User: Which surface of this CYTH domain-containing protein does my nanobody cover?
Target: MSNNNLEIERKYLIKMPDMEELRKTENYDWSEIEQVYVNDTMDGMFGRIRKRGENGVYKYYKTFKKDVTAVTRVEIESEISEKEYTDLKKHCREGFGVIEKTRHVFDYKGLTFELDIFPFWNDKAFLEAEVSSEDTEIPIPDFIEVIKEVTEDISYRNSALAVWVFENTDH
Starting nanobody: QVQLQESGGGLVQPGGSLRLSCAASGSTISFYALGWYRQPPGKQREWVATINKGGDEHYADSVKGRFAISRDNAKNTVYLQMNDLKPEDTAVYYCNARIGRPKSWGQGTQVTVSS

Modelled complex:
């Protein structure tokens, strides 16, 4: 791989927000996401594939992520074909379930936020923001109630949720 | 990668109208939320309007009721109809396309509103 994309992300567990207020946010959009952990690795990075879109119009991606610190990671992503996605999904990583979610994206006070809603939670969601430093205070819209910051809590990683899905659904 | 090219800017009198177009190539706009931003002289770029993949429209308060965003997926083009133009609408107008956090930007088109 010829490039590294360092990210500093802050992650919050939030109460399920008022969806009318969410839709009014600056530059709001949303997507359906299916995410599957796969056996591929690259330079020690964890492989996963992602289907993203809505209403029959989808793009497909393959992503590798490696944690550098508790809050900083390298992420490398490339677009793949629907056929390649389907083929890779046949060889999903053992012990990991398929994650389905809706991702709601918006801008607020110069930051882009991603708000993830999962079918297995009716009262809470995740909120993420990419920031320039670990110590940045994150402005959060008034209509969003933060339960706690979970940036460094490994039990709230997407991979941990995938393991939970595998353990709690039929195979 | 989606490429974006704006057109339709120019000089207009106060109270006049312009229609901006943003033609996309390299990808279909049906995958993207599309938006317009503007940069007034000597100021930072500011959000104007967005139309998401589902067709929902959102506007900055300063343009609500005067501007209309639309998309034509078949022509791979997004539009900004600007009515009742005011001197404070003078800016370089940029369109953008978003899928997740990454954004693609056009090169901009100048709109000047002056008597």
């Amino acid at each position: 791989m010829s490039n590294n994309n360092l990210e500093i992300e802050r992650k919050y567990l939030i109460k399920m927000p008022d969806m009318e207020e969410l839709r009014k946010t600056e530059n709001y959009d949303w997507s359906e996401i299916e995410q599957v952990y796969v056996n591929d690795t690259m330079d020690g990075m964890f492989g996963r594939i992602r289907k993203r879109g809505e209403n029959g119009v989808y793009k497909y991606y393959k992503t590798f992520k490696k944690d550098v610190t508790a809050v900083t990671r390298v992420e490398i992503e490339s677009e793949i074909s629907e056929k390649e996605y389907t083929d890779l999904k046949k060889h999903c990583r053992e012990g990991f379930g398929v994650i389905e979610k809706t991702r709601h994206v918006f801008d607020y006070k110069g930051l882009t936020f991603e708000l993830d809603i999962f079918p297995f939670w009716n009262d809470k969601a995740f909120l993420e923001a990419e920031v320039s430093s670990e110590d940045t205070e994150i402005p959060i819209p008034d209509f969003i109630e933060v339960i706690k910051e979970v940036t460094e809590d490994i039990s709230y990683r997407n991979s941990a949720l995938a393991v939970w899905v595998f353990e709690n659904t039929d195979h | 990668q989606v490429q974006l090219q704006e057109s339709g800017g120019g000089l207009v009198q106060p109270g006049g109208s312009l229609r901006l177009s943003c033609a996309a190539s390299g990808s279909t706009i049906s995958f993207y939320a599309l938006g317009w931003y503007r940069q007034p002289p000597g100021k930072q770029r500011e959000w104007v309007a967005t139309i998401n993949k589902g067709g929902d429209e959102h506007y900055a308060d300063s343009v609500k009721g005067r501007f209309a965003i639309s998309r034509d997926n078949a022509k791979n083009t997004v539009y900004l109809q600007m009515n009742d133009l005011k001197p404070e609408d003078t800016a370089v107008y940029y369109c953008n396309a978003r899928i997740g956090r990454p954004k693609s930007w056009g090169q901009g088109t100048q709109v000047t509103v002056s008597s």

Model: It covers a helix end, the loop around Asn27, and neighbouring strands bearing acidic Asp29, Glu54 and Asp107 as well as Val57 and Lys59. Numbering is sequential along each chain. All structures and binding outcomes here are computed, not measured. Each design changes the binder's best version so far, called the parent.

User: Is Ala33Ser+Leu34Met+Lys53Arg+Asp56Gly worth synthesizing for tighter binding?

Model: No, it is predicted to bind worse. In the parent, Ala33 rests against target Asp29, while Lys53 forms a salt bridge with that aspartate and hydrogen bonds to target Trp30 and Ser31. The other two positions make no steady contact. No reliable pose emerges, so disruption around Asp29 is only a possible cause.

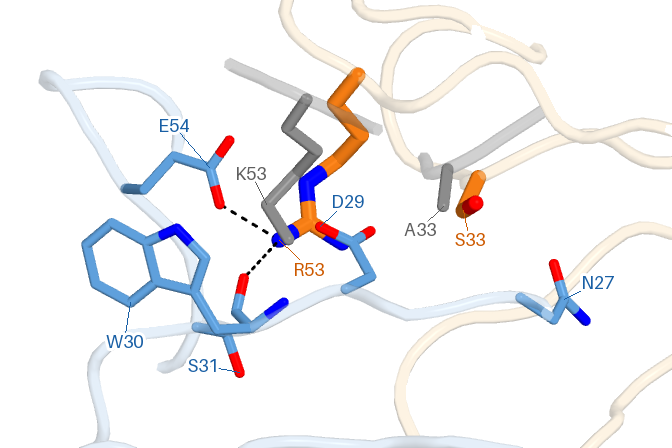
Lys53Arg and Ala33Ser near target Asp29, Trp30 and Ser31, with old side chains gray, new ones orange and target residues blue. Throughout, dashed lines are the polar contacts of just the one model drawn; the description keeps to bonds found in a majority of the models.

User: Should Phe31Met+Gly100Tyr keep, gain or lose binding?

Model: It is expected to lose binding. Binder Phe31 lies against target Val57, Tyr58 and Lys59, and binder Gly100 grazes target Arg52 and Val105. The design cannot be placed confidently; losing one ring or crowding in another could be responsible.

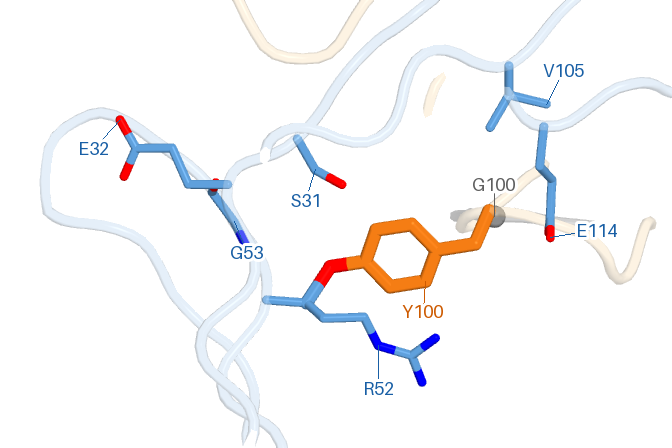
Gly100Tyr near target Arg52, Val105 and Glu114.

User: What is the expected effect of Phe31Tyr+Thr50Asn+Gly54Asp+His58Asn?

Model: It is expected to enhance binding greatly, and becomes the parent. Binder Tyr31 keeps the old ring's contacts, and Asn50 hydrogen bonds to the backbone of target Asn27, where threonine bonded to the side chain. Binder Asp54 adds a hydrogen bond to target Trp30, despite sitting near the target's like-charged Glu54. Binder Asn58 loses histidine's bond to the target Arg23 backbone.

Elsewhere, binder Ile99 settles against target Arg52 and Lys59, while binder Arg98 and Arg101 shed some contacts. No single change can take the credit.

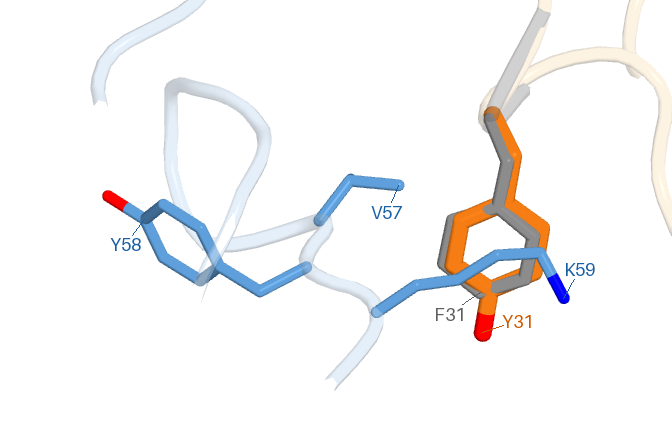
Phe31Tyr beside target Val57, Tyr58 and Lys59.

User: Does Ala33Asn+Arg98Phe reduce the binder's hold?

Model: Yes, the predicted hold is greatly reduced. The parent's Ala33 touches target Asp29, and its Arg98 lies against target Asn27 and pairs with Asp107. Phenylalanine cannot supply that salt bridge, a plausible cause, though there is no dependable pose to inspect.

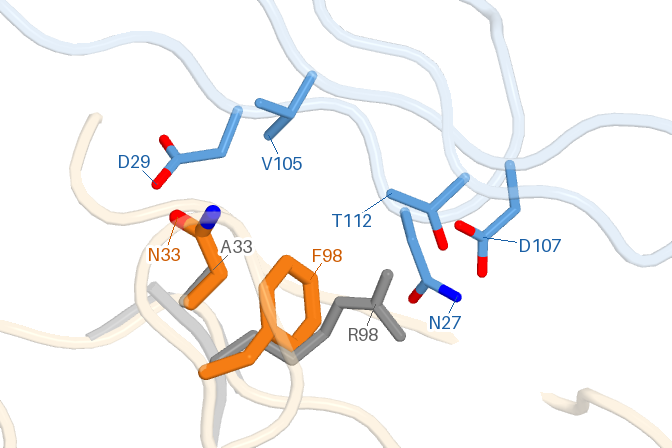
Arg98Phe and Ala33Asn overlaid on the parent's pose, near target Asn27, Asp29 and Asp107.

User: Label Tyr31Asp+Tyr32Phe+Asn58Leu+Arg98Asn as gain, loss or neutral.

Model: A large predicted loss. The parent's two tyrosines lie against target Lys59, while its Asn58 only skims the surface. The new contacts are uncertain, but removing both the ring at binder position 31 and the charge facing target Asp107 may be costly.

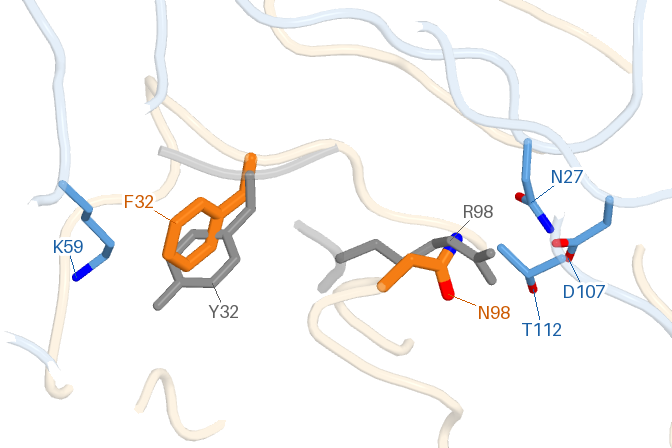
Arg98Asn and Tyr32Phe overlaid on the parent's pose, near target Asn27, Lys59 and Asp107.

User: Is Ser30Gly+Asn58Tyr bad news for binding?

Model: Yes, modelled binding suffers badly. The parent's Ser30 merely brushes target Val57, and its Asn58 brushes target Arg23, Lys24 and Thr25. Such light contacts do not explain the drop, and the design has no trustworthy pose.

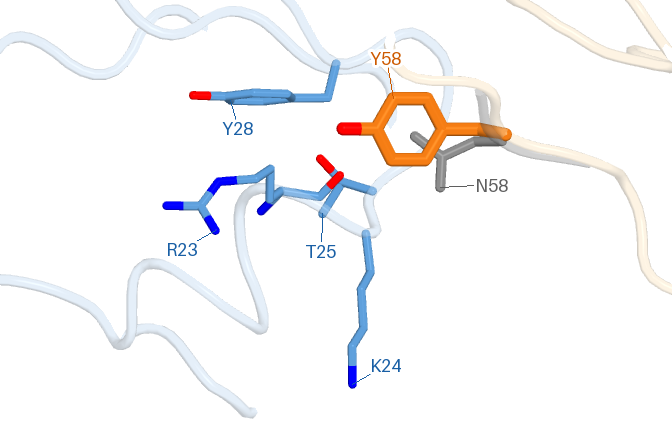
Asn58Tyr overlaid on the parent's pose, near target Arg23, Lys24 and Thr25.

User: Would Ser27Tyr+Gly100Ala+Arg101Lys be worth making for a tighter binder?

Model: No, it is predicted to bind far worse. Binder Ser27 and Gly100 hardly reach the target, whereas binder Arg101 rests on target Thr112 and pairs with Glu130. Lysine retains the charge, so shape or added bulk may matter, but the placement is too uncertain to tell.

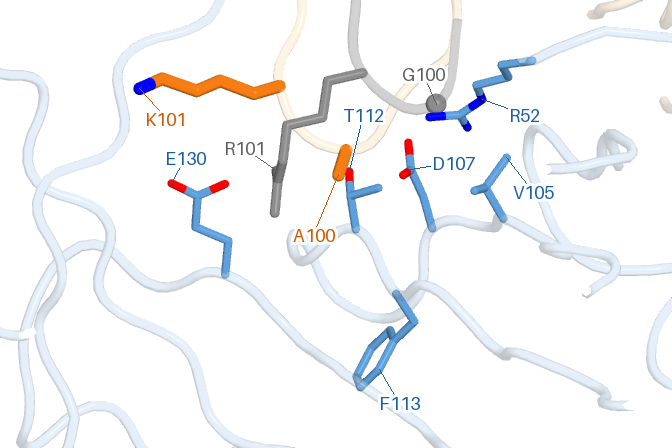
Arg101Lys and Gly100Ala overlaid on the parent's pose, near target Val105, Thr112 and Glu130.

User: Does Ser30Ala+Arg98Val+Gly100Arg stand to keep, gain or lose binding?

Model: It is expected to lose a great deal. Valine cannot replace binder Arg98's salt bridge to target Asp107, and the new arginine brings bulk and positive charge where glycine grazed target Arg52. Either could hurt, although no clear pose confirms it. Binder Ser30 had little contact to lose.

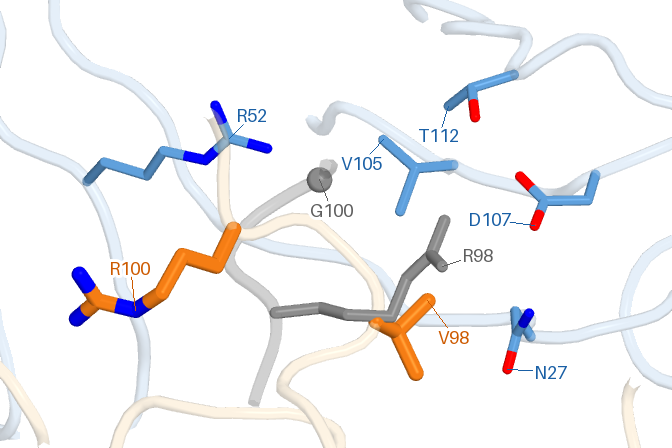
Arg98Val and Gly100Arg overlaid on the parent's pose, near target Arg52, Val105 and Asp107.

User: Briefly, what should Ser30Ile+Lys53Arg+Asp54Gly do to binding?

Model: It is expected to diminish binding. Binder Ile30 makes fuller contact with target Val57. Binder Arg53 forms salt bridges with target Asp29 and Glu54 but lacks lysine's hydrogen bond to Ser31. Binder Gly54 gives up the bond to target Trp30, and binder Asn52 loses contact with target Tyr28 and Asp29. These losses may outweigh the additions.

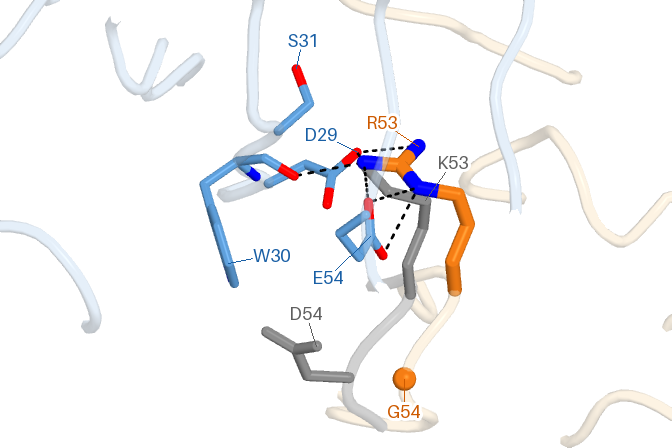
Lys53Arg and Asp54Gly near target Asp29, Trp30, Ser31 and Glu54.

User: Does Thr28Ser+Ser30Ile loosen the hold on the target?

Model: No, the predicted hold becomes firmer, and this is the new parent. Binder position 28 makes no steady contact before or after, while Ile30 nestles against target Val57, which serine only brushed. That hydrophobic pairing is the likelier explanation, though it is not tested alone and does not rescue the previous design.

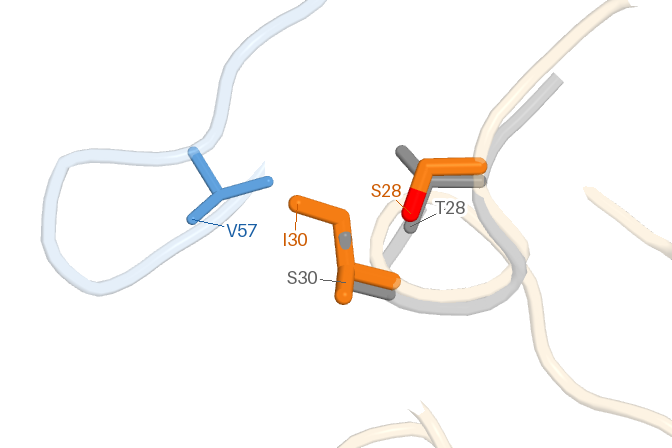
Ser30Ile and Thr28Ser with target Val57.

User: Gain, loss or neutral for Lys53Arg+Glu57Ala+Ile99Glu?

Model: A predicted loss. Binder Arg53 keeps the salt bridge to target Asp29 but loses the bond to Ser31 and close packing against Asp29 and Glu54. Binder Glu99 trades isoleucine's contact with target Arg52 for a salt bridge to Lys59 and a hydrogen bond to Tyr61. Binder position 57 stays out of steady contact. Arginine's broader tip may fit less well than lysine's.

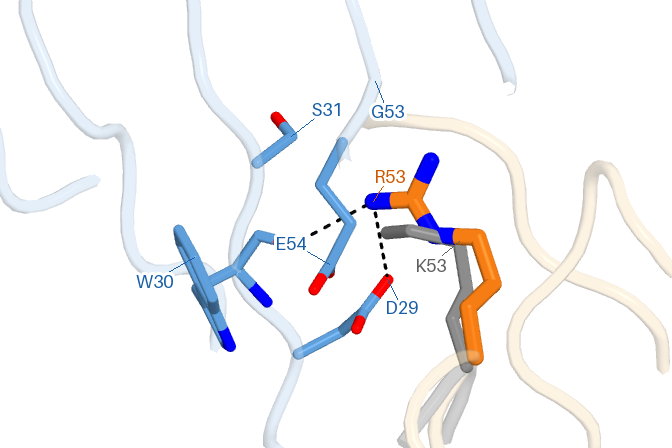
Lys53Arg near target Asp29, Trp30, Ser31 and Glu54.

User: Is Asn52Arg+Ile99Glu+Arg101Gly bad news?

Model: No, computed binding rises, and this design becomes the parent. Where binder Asn52 touched target Tyr28 and Asp29, arginine lies against Tyr28 and Trp30 and forms salt bridges with Asp29 and Glu54. Binder Glu99 replaces isoleucine's packing with a salt bridge to the target's own Arg52 and a hydrogen bond to its Tyr61.

Binder Gly101 gives up the salt bridge to target Glu130, while binder Tyr32 and Tyr37 gain hydrogen bonds to target Lys59 and Asp107, respectively. Better charge matching may explain the gain, but Glu99 also appears in a losing design, so credit belongs to the combination.

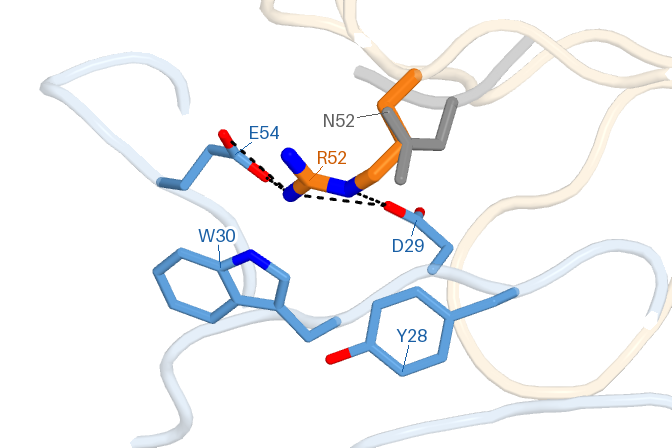
Asn52Arg near target Tyr28, Asp29, Trp30 and Glu54.

User: If I want tighter binding, should I synthesize Tyr31Pro+Arg98Ile+Lys103Arg?

Model: No, its predicted binding is far worse. The parent's Tyr31 covers target Val57 and Lys59, and its Arg98 and Lys103 both pair with target Asp107. No convincing pose remains, perhaps because the ring and one of those charges disappear together.

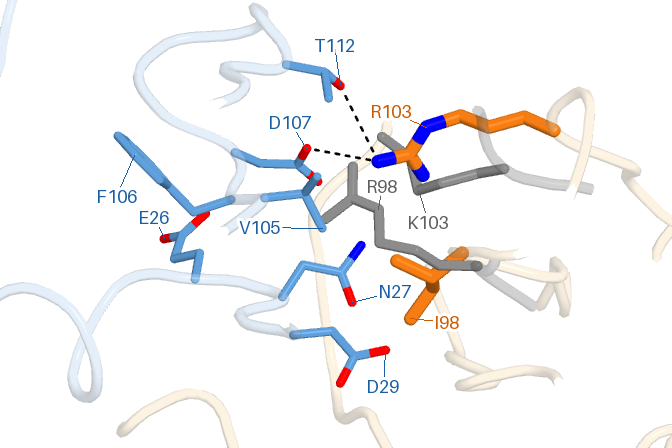
Arg98Ile and Lys103Arg near target Asn27, Val105, Asp107 and Thr112.

User: Will Tyr31Asn+Tyr32Phe+Gly100His+Gly101Phe keep, gain or lose binding?

Model: It is expected to lose binding heavily. It removes the binder's Tyr31 ring and the Tyr32 hydroxyl that can bond to target Lys59, and puts large rings where two glycines skimmed target Val105. Crowding is plausible, but the new contacts are unresolved.

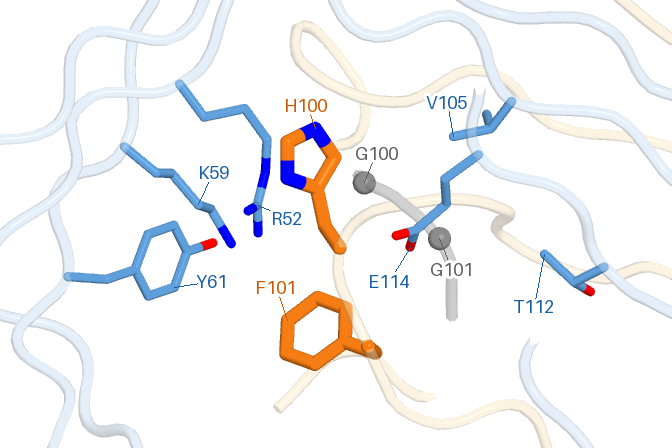
Gly101Phe and Gly100His overlaid on the parent's pose, near target Arg52, Val105, Thr112 and Glu114.

User: What effect should I expect from Arg52Tyr+Glu99Tyr+Gly100Trp+Gly101His?

Model: It is expected to diminish binding sharply. The tyrosines cannot reproduce the parent's salt bridges to target Asp29, Glu54 and Arg52, and both glycines again become bulky. Without a credible pose, lost charge and crowding both remain possible causes.

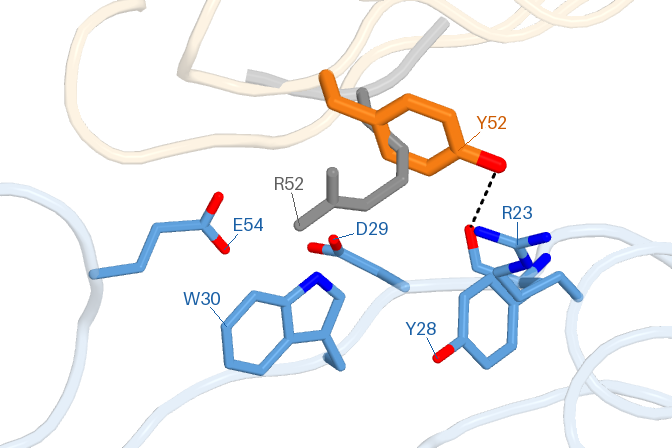
Arg52Tyr near target Tyr28, Asp29, Trp30 and Glu54.

User: Which design comes out best overall?

Model: The one carrying Thr28Ser+Ser30Ile+Phe31Tyr+Thr50Asn+Asn52Arg+Gly54Asp+His58Asn+Ile99Glu+Arg101Gly. It has a confidently modelled interface and is predicted to bind far better than the start.
Final nanobody: QVQLQESGGGLVQPGGSLRLSCAASGSSIIYYALGWYRQPPGKQREWVANIRKDGDENYADSVKGRFAISRDNAKNTVYLQMNDLKPEDTAVYYCNAREGGPKSWGQGTQVTVSS

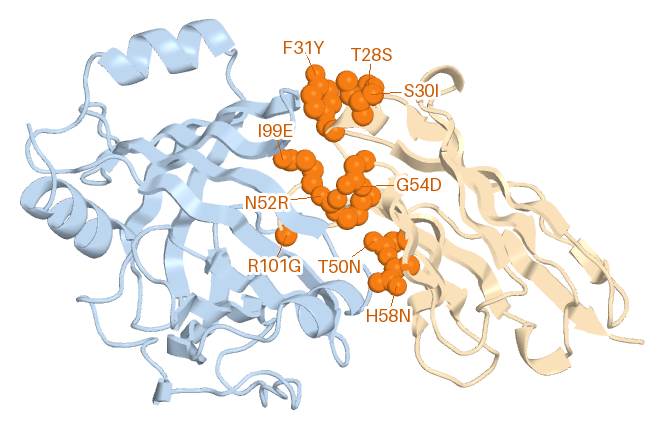
The whole final complex, with the target pale blue, the binder pale orange and side chains that differ from the start as orange spheres.

User: What does this target want from a binder?

Model: The predictions favor positive side chains at two acidic patches: binder Arg52 and Lys53 facing target Asp29 and Glu54, and binder Arg98 and Lys103 facing target Asp107. In that setting, negative binder Glu99 suits target Arg52 and Tyr61. They also favor hydrophobic Ile30 and aromatic Tyr31 and Tyr32 on the binder over target Val57 and Lys59, with binder Tyr37, Trp47, Asn50 and Asn96 supplying rings and hydrogen bonds around the target's Asn27 loop.

They disfavor designs that replace binder Arg98, remove the ring at 31, swap Lys53 for arginine or enlarge Gly100. Those changes always come with others, so each caution is inferred from a recurring pattern.